# Nanobody substitutions against Family 453 from Pyrobaculum

Our target is Family 453, from Pyrobaculum, possibly just one domain of it: MNAVSDALLKFWESLPVSLRALIRYRVLRITGKTVEEIIKYNPRGVYRVLVDAMGRHNADLIINMFYDWLLRSGRRVDLKEVNEFLGRAMAEAV

Our starting nanobody, numbered sequentially along its chain, is: QVQLQESGGGLVQAGGSLRLSCAASAAISSFDLVGWYRQAPGKERAAAAAAEKDGSTYAADSVKGRFTISRDNAKNTVYLQMNSLKPEDTAVYYCAALRLGGSVLLYWGQGTQVTVSS

This is the structural model for those sequences.
Amino acid sequence: MNAVSDALLKFWESLPVSLRALIRYRVLRITGKTVEEIIKYNPRGVYRVLVDAMGRHNADLIINMFYDWLLRSGRRVDLKEVNEFLGRAMAEAV
Amino acid sequence: QVQLQESGGGLVQAGGSLRLSCAASAAISSFDLVGWYRQAPGKERAAAAAAEKDGSTYAADSVKGRFTISRDNAKNTVYLQMNSLKPEDTAVYYCAALRLGGSVLLYWGQGTQVTVSS
């Protein structure tokens, strides 16, 4: 398990239950897969799936929540590496 | 500030039915997700059933086919119809509403007890 994937799974479990429910059900409807499956087996697809499920604005909100969560957890994470790992293009990040 | 008030809980025999109501102080159509969550003794709060703005509904596997969420926009009320109740459904049931718009806003009711006796 990559360190980014492990952190993302822990962040996922820390989300408010209603937000997890919304994301889970939408992702299941779109992909037929659980959020955990995508994080583990297709991490480069995470950002695109999140955009498809939540729209770009809310997807970026959730990713920013992940960045904030990483900072508070004391983990050293290169944000460019995280974006590349999740399939978030730099042009979309700017 | 949004207020949610649950009602309709109580004691019911296994196999029975209950209908929970959740009255909202704001238009329920303004929320991205409204739903029912339950917490059994010693367990974490978990989703039972939820509905999106577009009418899509979701239910936990443990309640599929038995619980139906619906809403009445004119009354600003969300309902949970619970049929074929089992002792395992015993929990405090909470209404919740989620609004996304620059931040995550989550509103909870105070809960209503449902107890299913065998």

Every structure and binding outcome here comes from computation, not from experiment.

## 1. Y58E

We begin with Y58E, and the candidate is predicted to bind more loosely than our template, the starting nanobody. In CDR2, Tyr58 rests against the target's Tyr25 and hydrogen-bonds to its Arg29. Glutamate might seem a natural partner for arginine, but the candidate has no reliable pose, perhaps because the aromatic ring is gone. We keep tyrosine.

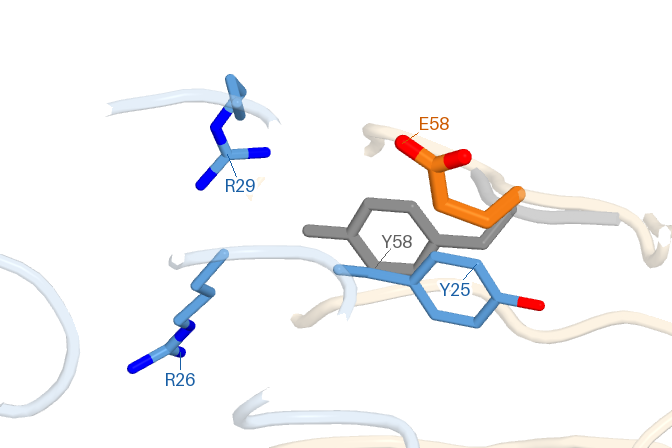
Y58E overlaid on the template's pose, with the old side chain gray, the new one orange, and target Tyr25, Arg26 and Arg29 blue. These views use one predicted model apiece and draw its polar contacts as dashes; the discussion ignores those that don't recur across predictions.

## 2. G102P

With G102P, predicted affinity falls. Gly102, in CDR3, only grazes the target's His57 and Leu61, and the proline candidate cannot be placed with confidence. Proline restricts the backbone, so it may forbid a shape this loop needs. Glycine stays.

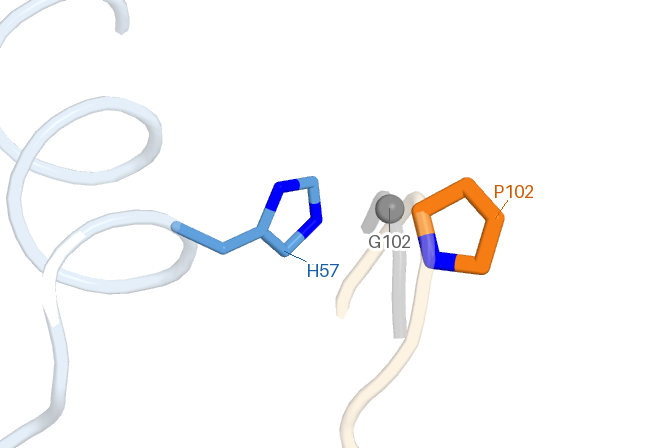
G102P overlaid on the template's pose, beside target His57.

## 3. S103N

If we make S103N, binding is expected to be poorer. Ser103, next along CDR3, just brushes the target's Leu61. With the larger asparagine we get no dependable pose, and so faint an original contact does little to explain why. The template stands.

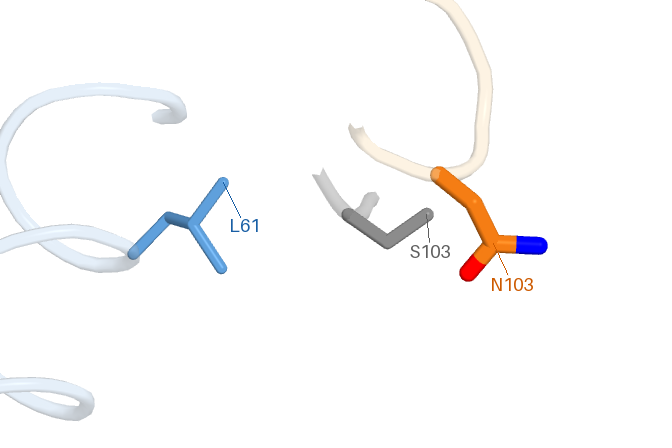
S103N overlaid on the template's pose, beside target Leu61.

## 4. L98Y

For L98Y, the affinity prediction points down. Leu98 in CDR3 nestles against the target's Leu19 and Leu22, hydrocarbon against hydrocarbon. The tyrosine candidate has no convincing pose, and we might infer that a broad, rigid ring fits this spot badly. We retain leucine.

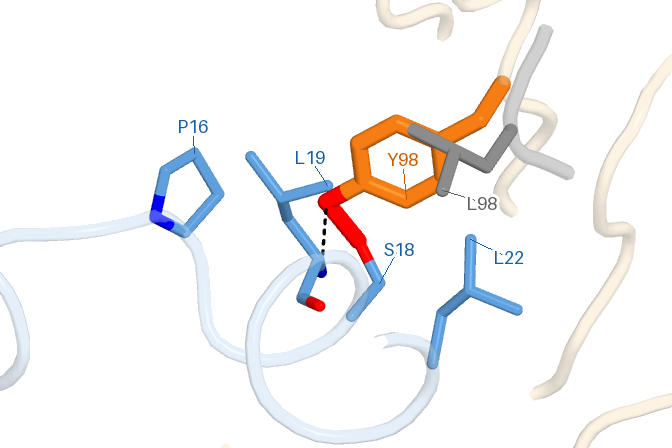
L98Y with target Pro16, Ser18, Leu19 and Leu22.

## 5. A59L

A59L gives us what is predicted to be a poorer binder than the template. Ala59 in CDR2 makes only glancing contact with the target's Tyr25. Leucine offers more surface for packing, yet the binding arrangement becomes uncertain. Crowding is possible, though the contacts don't establish it. Alanine remains.

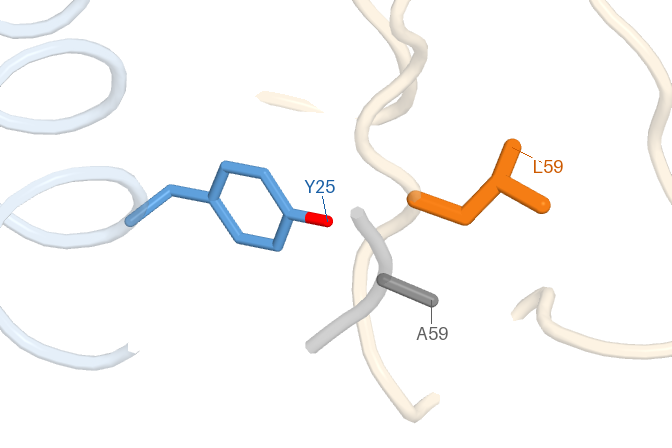
A59L beside target Tyr25.

## 6. L100I

Now we evaluate L100I, and the result is a looser binder in the prediction. Leu100 in CDR3 leans on the target's Asn58. Isoleucine is the same size but branches closer to the backbone, and it yields no trustworthy pose. Shape may therefore matter here, and we set the substitution aside.

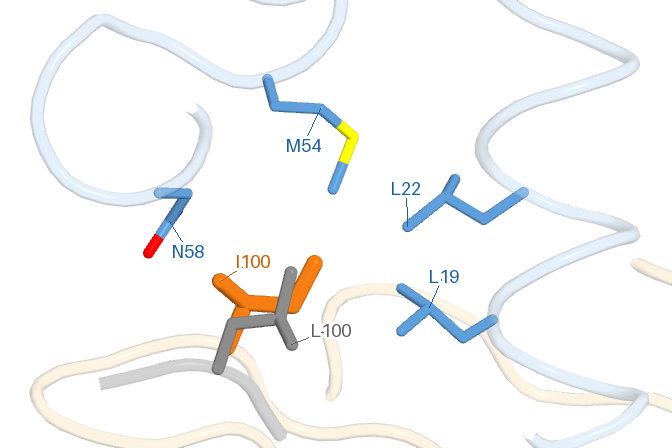
L100I with target Leu19, Leu22, Met54 and Asn58.

## 7. Y58F

With Y58F, predicted affinity rises sharply. Removing the hydroxyl gives up the hydrogen bond to the target's Arg29, but the ring keeps Tyr25 and now also reaches Ala21 and Leu22. It seems to settle better onto this nonpolar stretch of helix without a polar tip to accommodate.

Elsewhere, the binder's Tyr37 gains a hydrogen bond to the target's Ser18, and Leu106 comes to rest against that serine, while Leu98 loses touch with Leu22. This candidate becomes the template.

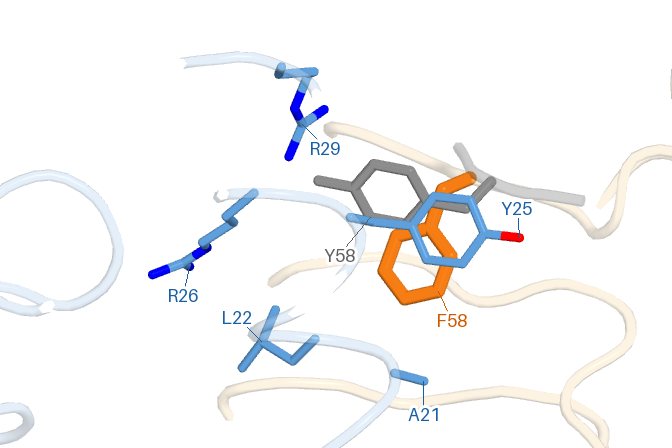
Y58F with target Ala21, Leu22, Tyr25, Arg26 and Arg29.

## 8. L33Q

If we make L33Q, binding is likely to be far poorer. Leu33 in CDR1 lies against the target's Leu22, and with glutamine no credible pose emerges. A polar amide is probably a poor replacement in a contact between leucines. We stay with the Phe58 template.

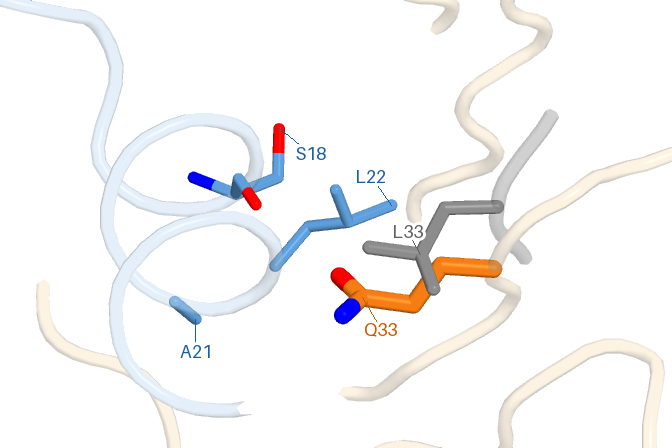
L33Q with target Ser18, Ala21 and Leu22.

## 9. E52N

For E52N, computed affinity is down by a wide margin. Glu52 in CDR2 touches the target's Leu22 and forms salt bridges with its Arg26 and Arg29. Asparagine is shorter and neutral, and the candidate has no settled pose. Losing both charge and reach plausibly accounts for that, so glutamate stays.

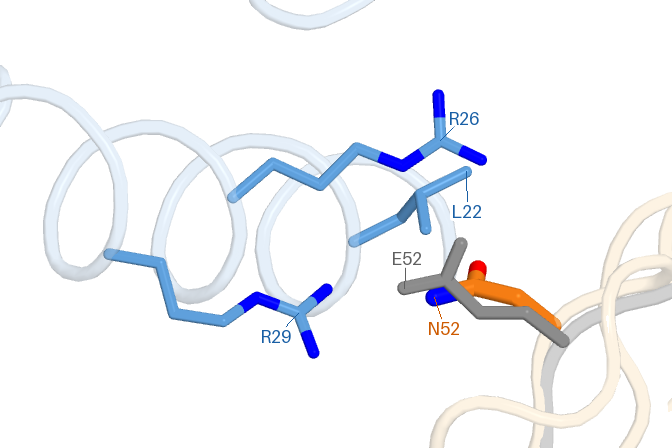
E52N overlaid on the template's pose, with target Leu22, Arg26 and Arg29.

## 10. G101D

G101D gives us what is predicted to be a better binder than the template. Gly101 in CDR3 makes a backbone hydrogen bond to the target's His57, whereas aspartate has no lasting contact with the target at all. The contacts don't explain the gain, although loop shape or overall charge could contribute. We carry Asp101 forward alongside Phe58.

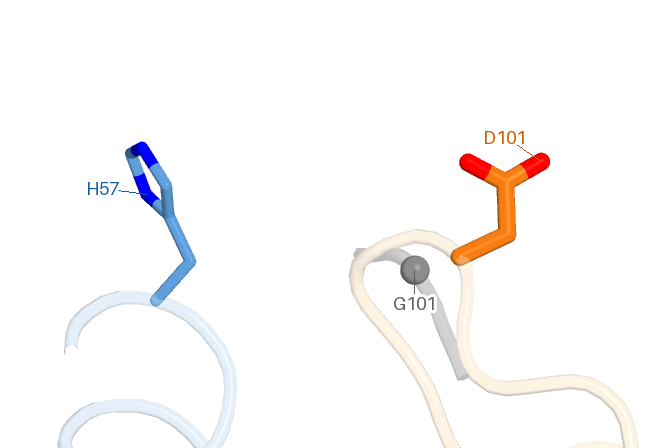
G101D beside target His57.

## 11. F58Y

Here we evaluate the reversal F58Y, and the candidate is predicted to bind much more loosely. Phe58 covers the target's Ala21 and Tyr25. Tyrosine restores the hydrogen bond to Arg29 but lets go of Ala21. In both backgrounds, then, the nonpolar packing appears to be worth more than that bond. Phenylalanine stays.

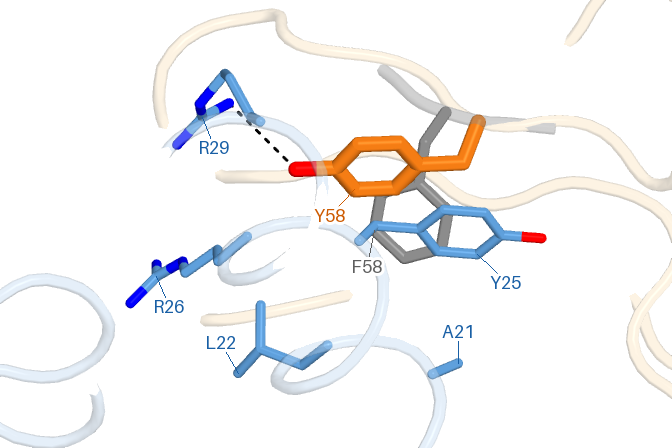
F58Y with target Ala21, Leu22, Tyr25, Arg26 and Arg29.

## 12. L33Q

With L33Q, now on the template carrying Asp101, predicted affinity falls steeply. This time we can see glutamine touching the target's Leu22, as leucine does. However, the binder's Glu52 loses its salt bridge to Arg29, Tyr37 its hydrogen bond to Ser18, and Leu98 its packing on Ser18. This suggests that leucine helps seat the wider interface, and we keep it.

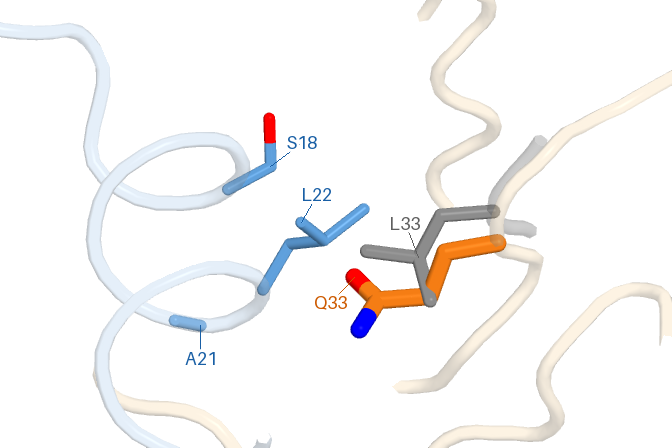
L33Q with target Ser18, Ala21 and Leu22.

## 13. L100M

If we make L100M, we expect poorer binding. In this template, Leu100 meets the target's Leu19 and Asn58. The longer methionine keeps both and extends to Met54 and Ile62, but the binder's Tyr37 and Leu106 lose their respective hydrogen bond and packing with Ser18. Extra reach in one place may disturb the fit in another. Leucine remains.

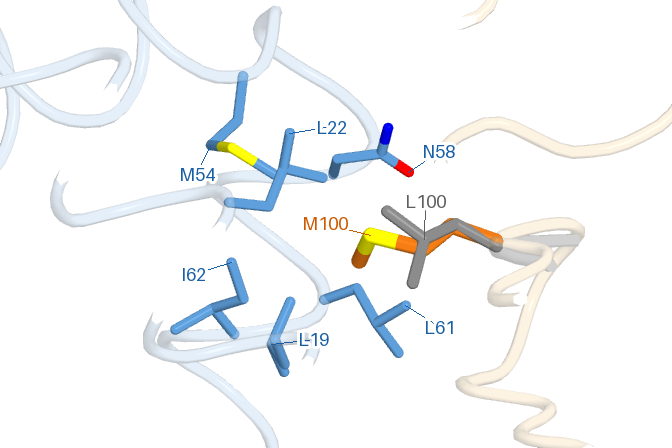
L100M with target Leu19, Met54, Asn58 and Ile62.

## 14. L106P

For L106P, the affinity prediction drops a long way. Leu106 in CDR3 sits against the target's Ser18, and proline touches both Ser18 and Pro16. Meanwhile, the binder's Leu100 shifts from Leu19 to Leu22, Leu98 leaves Ser18, and Tyr37 loses its hydrogen bond there. Proline's constrained backbone may be reshaping the loop unfavorably. The template is unchanged.

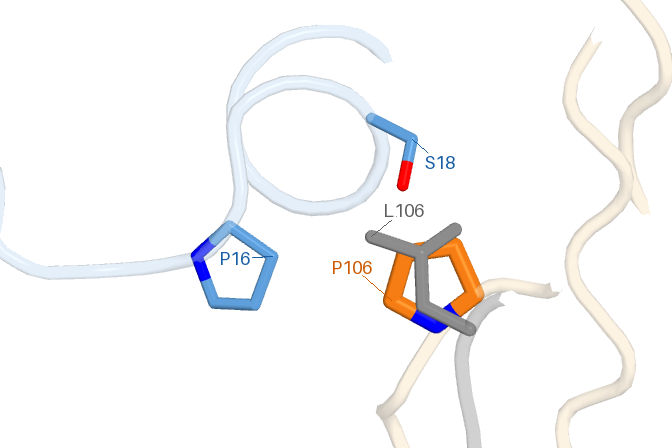
L106P with target Pro16 and Ser18.

## 15. L100Y

L100Y gives us what is predicted to be a far poorer binder. Where Leu100 fits against the target's Leu19 and Asn58, tyrosine leaves us without a reliable pose. Together with isoleucine and methionine, this suggests a site that is particular about leucine's size and shape. We keep Leu100.

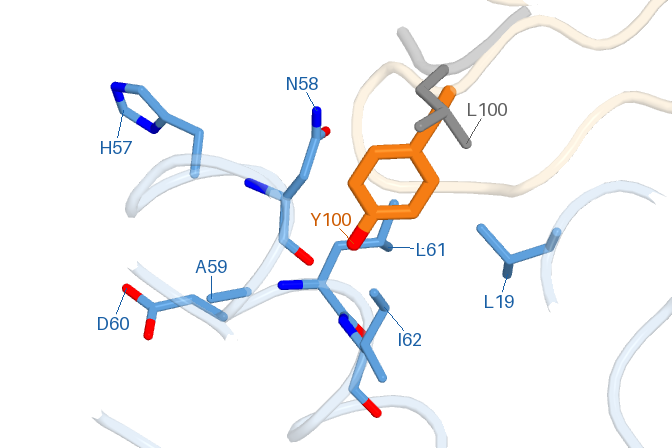
L100Y overlaid on the template's pose, with target Leu19, His57, Asn58, Leu61 and Ile62.

## 16. L106E

We evaluate L106E, and the candidate is predicted to bind more tightly than the template. Leucine simply lies against the target's Ser18. Glutamate packs against Pro16 and Ser18, and hydrogen-bonds to the Ser18 side chain and the backbone of Val17 and Ser18. These residues begin a helix, where free backbone NH groups welcome a carboxylate. Proline also reaches Pro16 but cannot cap a helix this way, so capping is the likelier explanation.

The binder's Val104 gains contact with Pro16, while Leu100 leaves Leu19 and Tyr37 loses its hydrogen bond to Ser18, which therefore seems dispensable. We adopt Glu106.

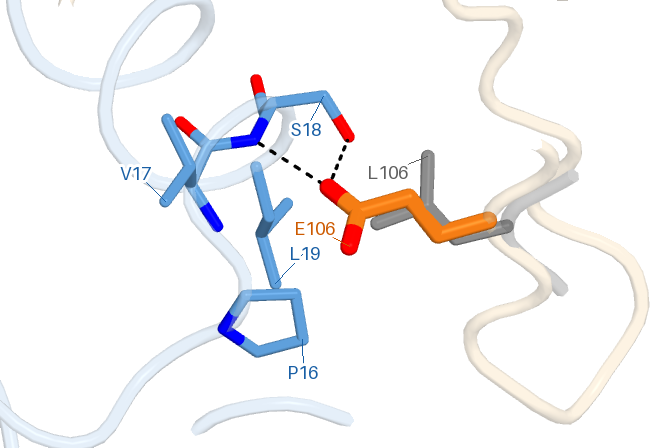
L106E with target Pro16, Val17, Ser18 and Leu19.

## What this target wants from a binder

Our best design combines Y58F, G101D and L106E. It has a confidently modelled interface and is predicted to bind far better than the starting nanobody.

Its sequence is: QVQLQESGGGLVQAGGSLRLSCAASAAISSFDLVGWYRQAPGKERAAAAAAEKDGSTFAADSVKGRFTISRDNAKNTVYLQMNSLKPEDTAVYYCAALRLDGSVLEYWGQGTQVTVSS

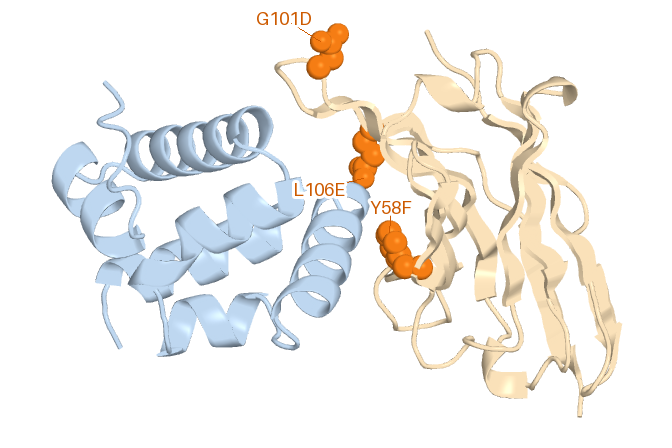
The final complex, with the target pale blue, the binder pale orange, and side chains that differ from the start as orange spheres.

The predictions favor a nonpolar core over the target's Leu19 and Leu22, with binder Leu33 on Leu22 and Leu98 on both. Beside it, they favor phenylalanine at binder position 58, against Ala21 and Tyr25, and leucine at 100, against Asn58. The binder's Val104 and its framework residues Tyr37 and Trp108 add packing around target residues 16 to 19, though we have not varied them.

At the edges, the predictions favor acidic side chains on the binder: Glu52 paired with Arg26, and Glu106 at the helix start formed by Val17 and Ser18. Asp101 is also preferred, without a steady contact to say why.

They disfavor polar substitutions at binder positions 33 and 58, asparagine at 52 or 103, tyrosine at 98 or 100, leucine at 59, and proline at 102 or 106. Even isoleucine and methionine fall short at 100. In these models, a well-matched side chain appears to matter more than touching more of the target.